User: The target is a DUF3224 domain-containing protein from Acidobacteriota.

Target sequence: MNGTYQYNFTGKFKGTSNEIKILALGKGKIKLAFDLTYPYIDATGGLTANVGTLEGIADISGDIATYSSNEFGDCKITITFVKPGTIEATQYGGSACGFGHNVSANGTYKKVTGVKPKI

Starting nanobody, numbered sequentially along the chain: QVQLVESGGGLVQAGGSLRLSCAASGFTVSEKTMYWYRQAPGKEREWVAAISSRYGFTEYADSVKGRFTISRDNAKNTVYLQMNSLKPEDTAVYYCYVSKGRFYWGQGTQVTVSA

This is the structural model for those sequences.
């Protein structure tokens, strides 16, 4: 489960990604780092993005890790380990996770490295 | 341990400029997305600007777009907020913020914009 997982954008946003780093801590705990974007083309024709980052400890039971926070409102994100090298992230609470406009953790992420991440 | 220390606040007339600094220790600013927030008297803390770790994207609240610029100096491990064309409604305590295992806020620096 340790590693860096990415959701890669396509088309004109190729080269940008959403990223989740996972570090197992033992005792039913994992450390998570989200580095998320909502890429778009601005009024000048340039590539930019709204952004969202979040780091913290989640509780893991079986194949599901749950992160929760109330720093910006009621924020809940689940990470499901659906198969080796693949996770599914589901965000609840909309903008309550402190992310920029349209930024979401939602999606299927593929492991790009198993190296223990620096979080 | 992570520490954020803001400076550069002060009193300025409307139309003036200030540059805020956020000196960071305990982590490398280029490795984290860094944020500025502000809190006016009697109001909730509101987001102002962000600078992305991986891509260098900058993002601004609509109320400050075109007037404020976030940047960083990796050699000094410092994030800046250049504030131009200041308005009385920009009066607030400005906070630097990072998420690194938990939520870290600086102590804040007061910006007061007089008419």

Model: All structures and binding outcomes discussed here are computed predictions, not experimental measurements.

User: The first candidate is S99Q in the binder's CDR3. S99 packs against target L54 and hydrogen-bonds to the backbone of target E55. Does it retain, exceed or fall short of the starting design's binding?

Model: It is predicted to fall far short. No reliable bound arrangement emerges, so there are no new contacts to inspect. The longer glutamine may be hard to accommodate as this design sits on the target.

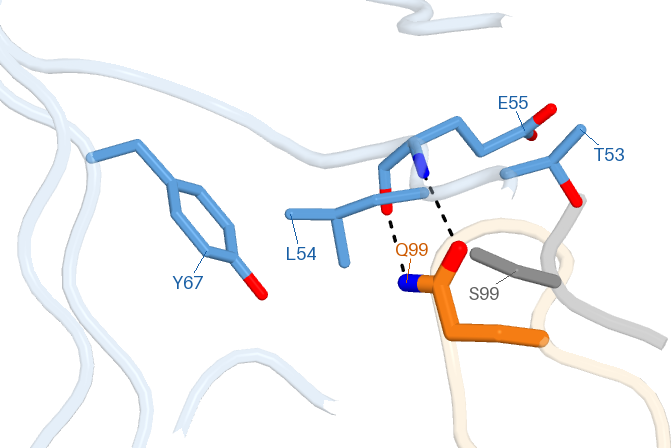
S99Q near target T53, L54, E55 and Y67, with the old side chain gray, the new one orange and target residues blue. In every panel, a dashed line is a polar contact in that particular model; a bond that most other predictions lack is treated as absent in the text.

User: Binder G101, also in CDR3, hydrogen-bonds through its backbone to target E55. Does G101A favour or disfavour binding?

Model: It strongly disfavours predicted binding, and the complex cannot be modelled with confidence. Glycine allows backbone shapes and close approaches that even a methyl group hinders, and the bond to E55 may depend on that freedom.

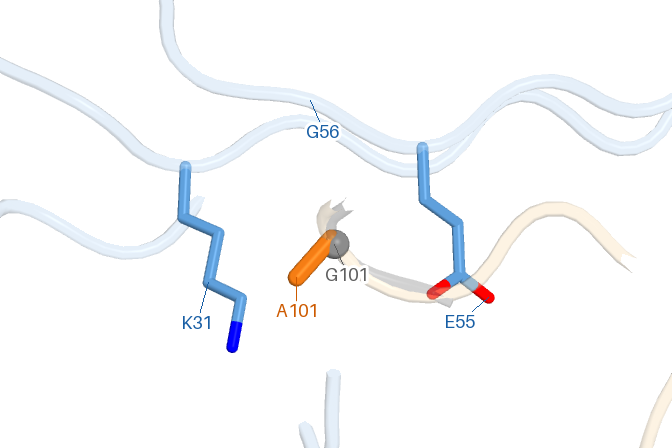
G101A with target K31, E55 and G56.

User: Next come Y55H and T58V together, in CDR2. Y55 rests against target T16 and T37 and hydrogen-bonds to the side chain and backbone of S17, while T58 only grazes target T48 and A49. Does this candidate outperform the starting design?

Model: Yes, it is predicted to bind better, and it becomes the best design so far. H55 keeps the packing on T16 and the bond to the S17 backbone but gives up the other two contacts. V58 just brushes T48. These contacts do not explain the gain, and neither substitution can be credited separately.

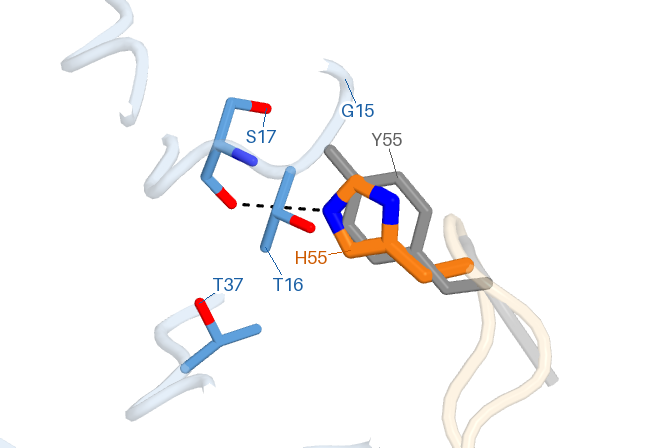
Y55H with target G15, T16, S17 and T37.

User: With those two in place, consider S99Q. The serine still touches target L54 and bonds to the E55 backbone. How does binding compare with the best design so far?

Model: It falls far short in the prediction, again without a dependable placement on the target. The two CDR2 substitutions apparently do nothing to help glutamine fit.

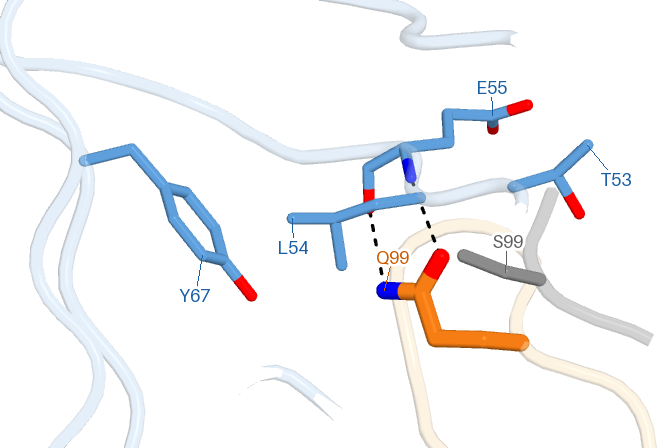
S99Q with target T53, L54, E55 and Y67.

User: Binder F103 in CDR3 lies against target L54, S69, E71 and F72. Does F103D help or hinder binding?

Model: It greatly hinders modelled binding. D103 packs only against E71, bringing two negative charges together, and new packing between binder K32 and target E55 does not compensate. The likely cost is both charge repulsion and the loss of a ring covering the hydrophobic L54 and F72.

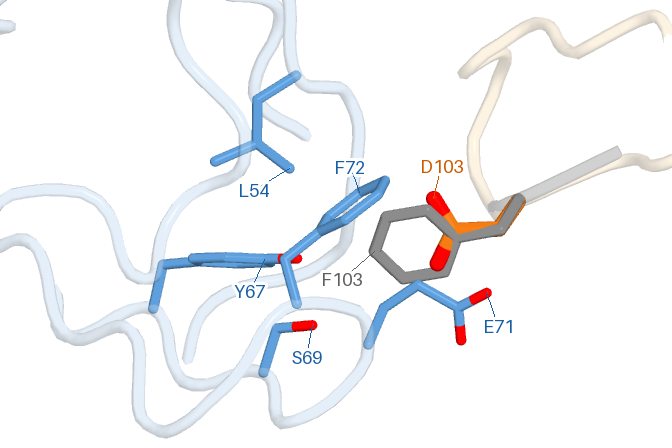
F103D with target L54, Y67, S69, E71 and F72.

User: In CDR1, binder T33 packs against target T53. Would T33S outperform the best design so far?

Model: No, it is predicted to do much worse. S33 still touches T53, while contact with target V51 passes from binder F57 to binder Y35. Threonine's methyl group may help seat the binder precisely, though such modest shifts do not fully explain so large a loss.

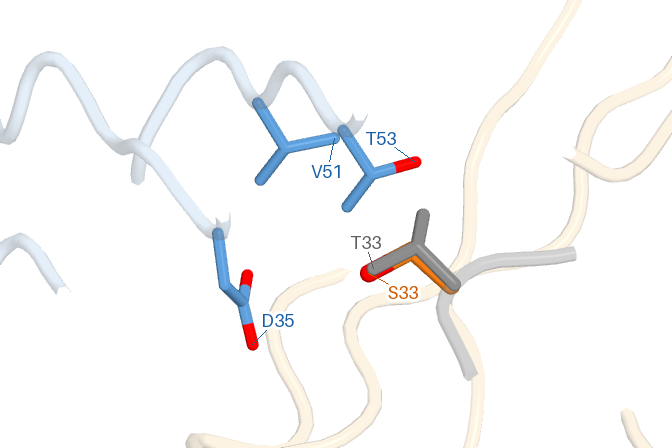
T33S with target D35, V51 and T53.

User: Binder Y97 in CDR3 packs against target F72. Does Y97D retain, exceed or fall short of the current binding?

Model: It is expected to fall far short, and no convincing complex forms in the model. Aspartate replaces an aromatic partner for F72 with a small charged group that is costly to bury, which probably undermines this hydrophobic patch.

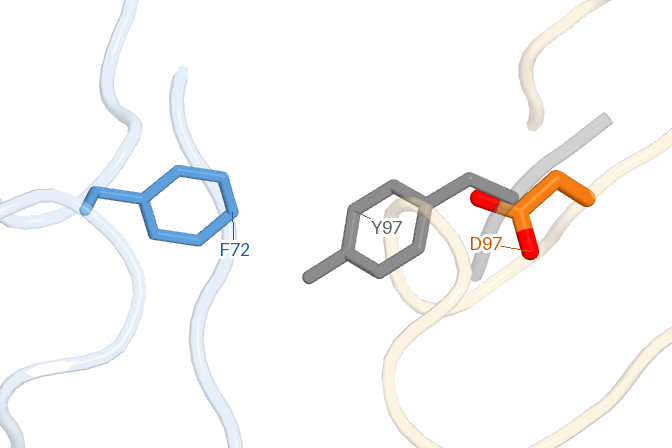
Y97D with target F72.

User: What about T33I, at the binder threonine that touches target T53? Is it favourable or unfavourable?

Model: It is strongly unfavourable in the prediction, leaving the binder's position uncertain. Isoleucine keeps threonine's branching but is larger and has no hydroxyl. Since the smaller serine also fares poorly, the site seems to need threonine's particular size and shape.

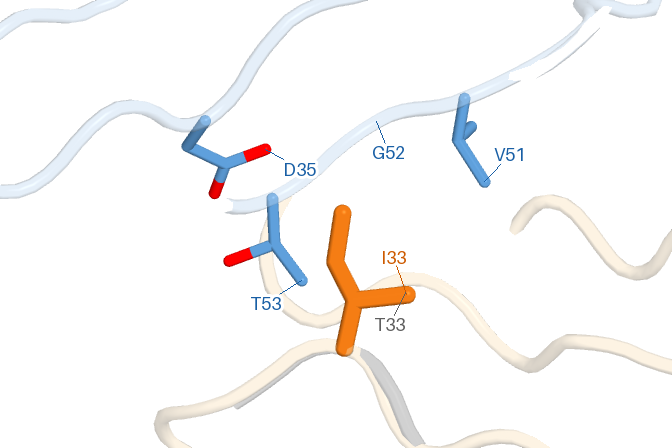
T33I with target D35, V51, G52 and T53.

User: Binder A50 in CDR2 makes only glancing contact with target V51. Is A50Q an improvement on the best design so far?

Model: No, its predicted binding is far worse, with no trustworthy docked structure. A light contact need not mean spare room. Glutamine may crowd the target strand around V51 or disturb neighbouring binder side chains.

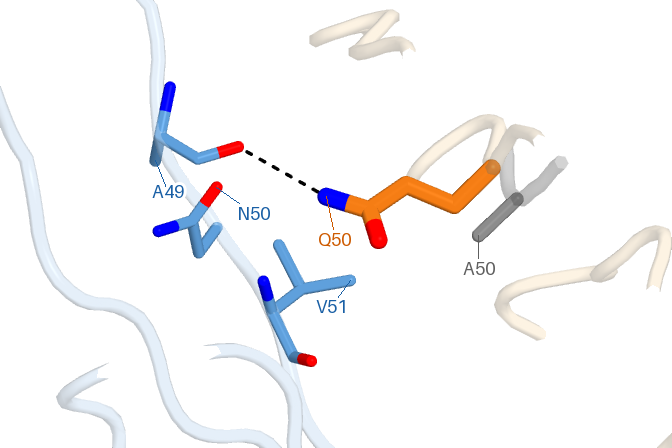
A50Q with target A49, N50 and V51.

User: Binder E59 in CDR2 packs against target N50 and hydrogen-bonds to the backbone of V51. Where does E59G stand against the best design so far?

Model: It far exceeds it in predicted binding and is carried forward. G59 has no persistent contact with the target, so the gain does not come from a new interaction at this position. Glutamate's bulk or charge may cost more than its hydrogen bond returns, and removing it may let the surrounding surface settle closer.

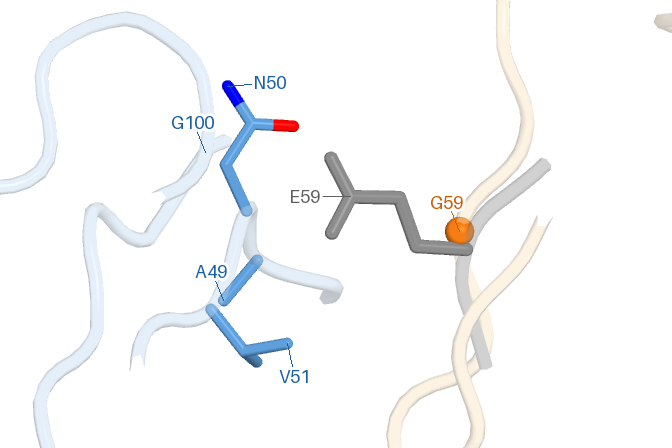
E59G with target A49, N50, V51 and G100.

User: On the design that now carries G59, take S99Q, replacing the serine that contacts target L54 and the E55 backbone. Does it favour or disfavour binding?

Model: It favours predicted binding, giving a new best design so far. Q99 keeps both of serine's interactions and adds packing against E55. In the binder's framework, Y37 gains a hydrogen bond to the backbone of target G98, and W47 packs against target N50 and G100. Binder H55 loses its packing on target T16 and S17.

Only E59G separates this candidate from the previous S99Q candidate, so the effect of glutamine depends on position 59. Plausibly, glycine there lets the binder shift into a position that accommodates Q99 and brings the framework against the target.

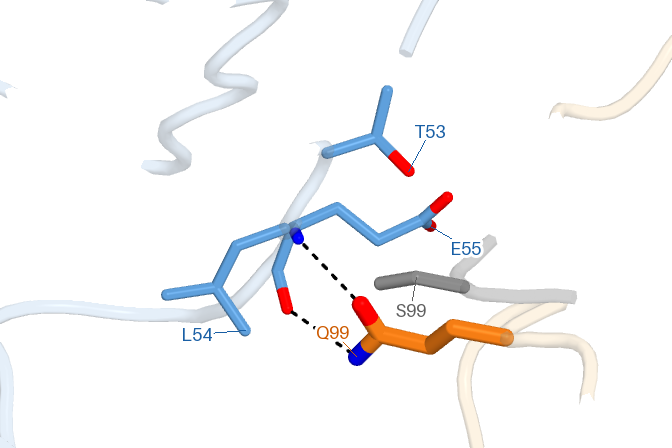
S99Q with target T53, L54 and E55.

User: Binder G59 now lightly brushes target Y40, A49 and N50. Does G59R outperform the best design so far?

Model: No, it is predicted to underperform badly, and its binding mode is unresolved. Arginine is opposite in charge to the original glutamate, yet both do much worse than glycine. That suggests bulk matters more here than the sign of the charge.

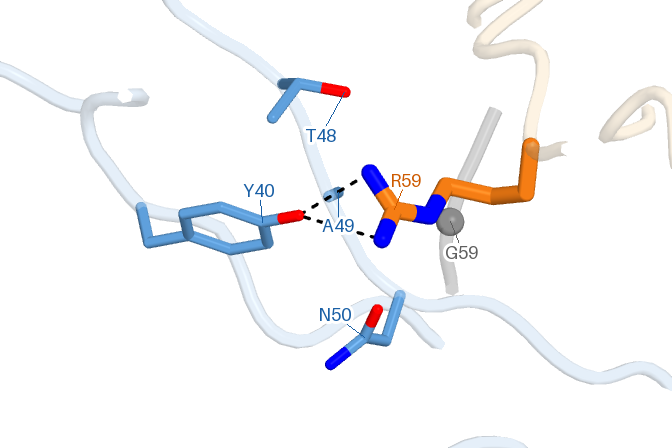
G59R with target Y40, T48, A49 and N50.

User: And G59S, at the same glycine beside target Y40, A49 and N50? Is binding retained, exceeded or reduced?

Model: It is sharply reduced in the model. S59 only skims target A49, N50 and V51. Binder H55 regains its packing on target T16, but the Y37 bond to target G98 and the W47 packing on target N50 and G100 disappear. Even a small side chain seems to prevent the close framework approach, perhaps by taking up space or restricting the backbone.

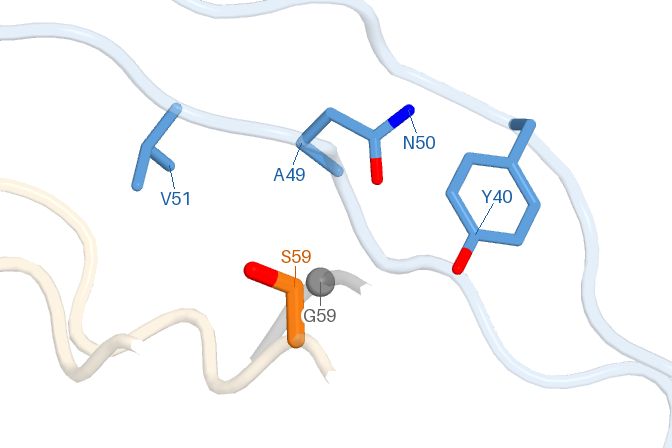
G59S with target Y40, A49, N50 and V51.

User: Binder F103 currently packs against target L54, E71 and F72. What does F103L do for binding?

Model: It strongly disfavours binding in the prediction, which yields no well-defined complex. Leucine is hydrophobic and uncharged, so avoiding aspartate's repulsion is not enough. The patch probably needs the reach and flat face of an aromatic ring.

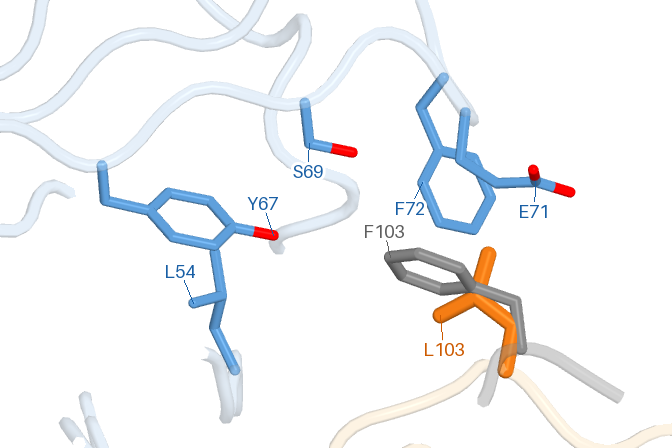
F103L with target L54, Y67, S69, E71 and F72.

User: This candidate pairs F57L with G59S in CDR2. F57 sits against target T16, T37, L47, T48 and A49, and G59 grazes target Y40, A49 and N50. Does it beat the best design so far?

Model: No, it is predicted to be far worse, and the binder finds no reliable position. Leucine may cover the broad surface under F57 less well, but G59S is already very damaging alone, so the share due to F57L is unclear.

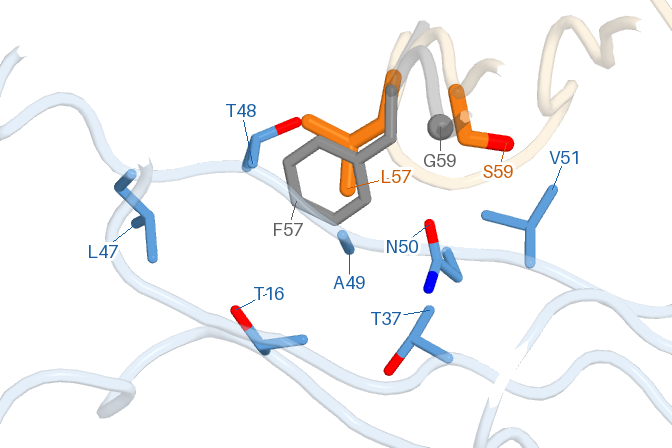
F57L and G59S with target T16, T37, L47, T48, A49, N50 and V51.

User: Consider T33Q with R54N. Binder T33 touches target T53. R54 in CDR2 hydrogen-bonds to target S17 and to the backbones of S17 and D35, packs against E19 and D35, and forms a salt bridge with D35. Does the pair retain, exceed or fall short of the current binding?

Model: It falls far short by prediction, with no credible bound structure. Asparagine lacks the charge and reach that suit arginine to this acidic patch, and glutamine enlarges a position that seems sensitive to shape. Either or both could be responsible.

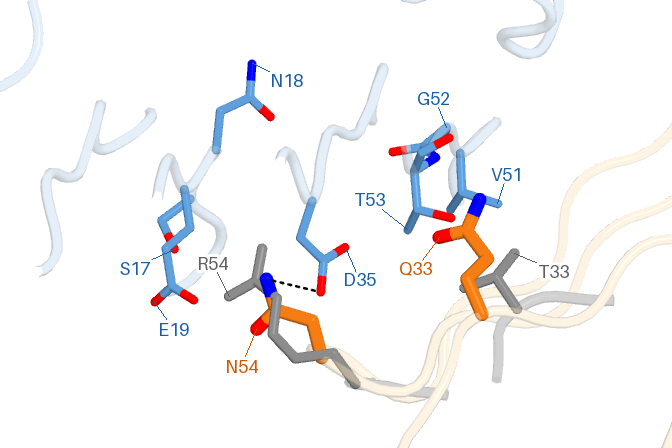
T33Q and R54N with target S17, N18, E19, D35, V51, G52 and T53.

User: Which design is best overall?

Model: The one carrying Y55H, T58V, E59G and S99Q. It is predicted to bind far better than the starting design, and its interface is modelled with confidence.

Final sequence: QVQLVESGGGLVQAGGSLRLSCAASGFTVSEKTMYWYRQAPGKEREWVAAISSRHGFVGYADSVKGRFTISRDNAKNTVYLQMNSLKPEDTAVYYCYVQKGRFYWGQGTQVTVSA

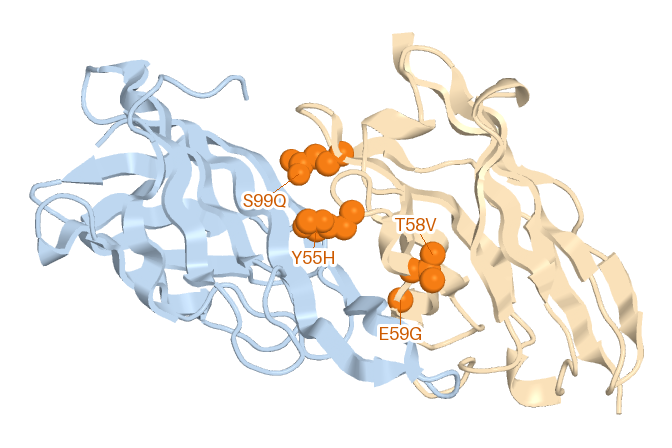
The whole final complex, with the target pale blue, the binder pale orange and the side chains that differ from the start as orange spheres.

User: What does this target want from a binder?

Model: The predictions favour aromatic cover for target F72 and L54. Binder Y37, Y97, F103 and W105 gather around F72, and F103 also reaches L54. Avoid aspartate at 97 or 103, and leucine at 103.

Along the target strand from T53 to E55, they favour a precise fit: threonine at binder 33, Y35 hydrogen-bonding to T53, and K32 and G101 engaging E55. Glutamine is preferred at 99, but only in the design with glycine at 59.

That glycine appears to let binder W47 and Y37 reach the target loop spanning G98 to H101, while the backbones of binder V58 and Y60 bond to target T48 and N50. Avoid adding a side chain at 59 or enlarging A50 or G101.

Binder R54 supplies a positive charge for target D35, and F57 a broad ring for the surface around target T37 and A49. Both look worth keeping, though neither is changed on its own. H55 and V58 are favoured as a pair, for reasons the contacts leave open.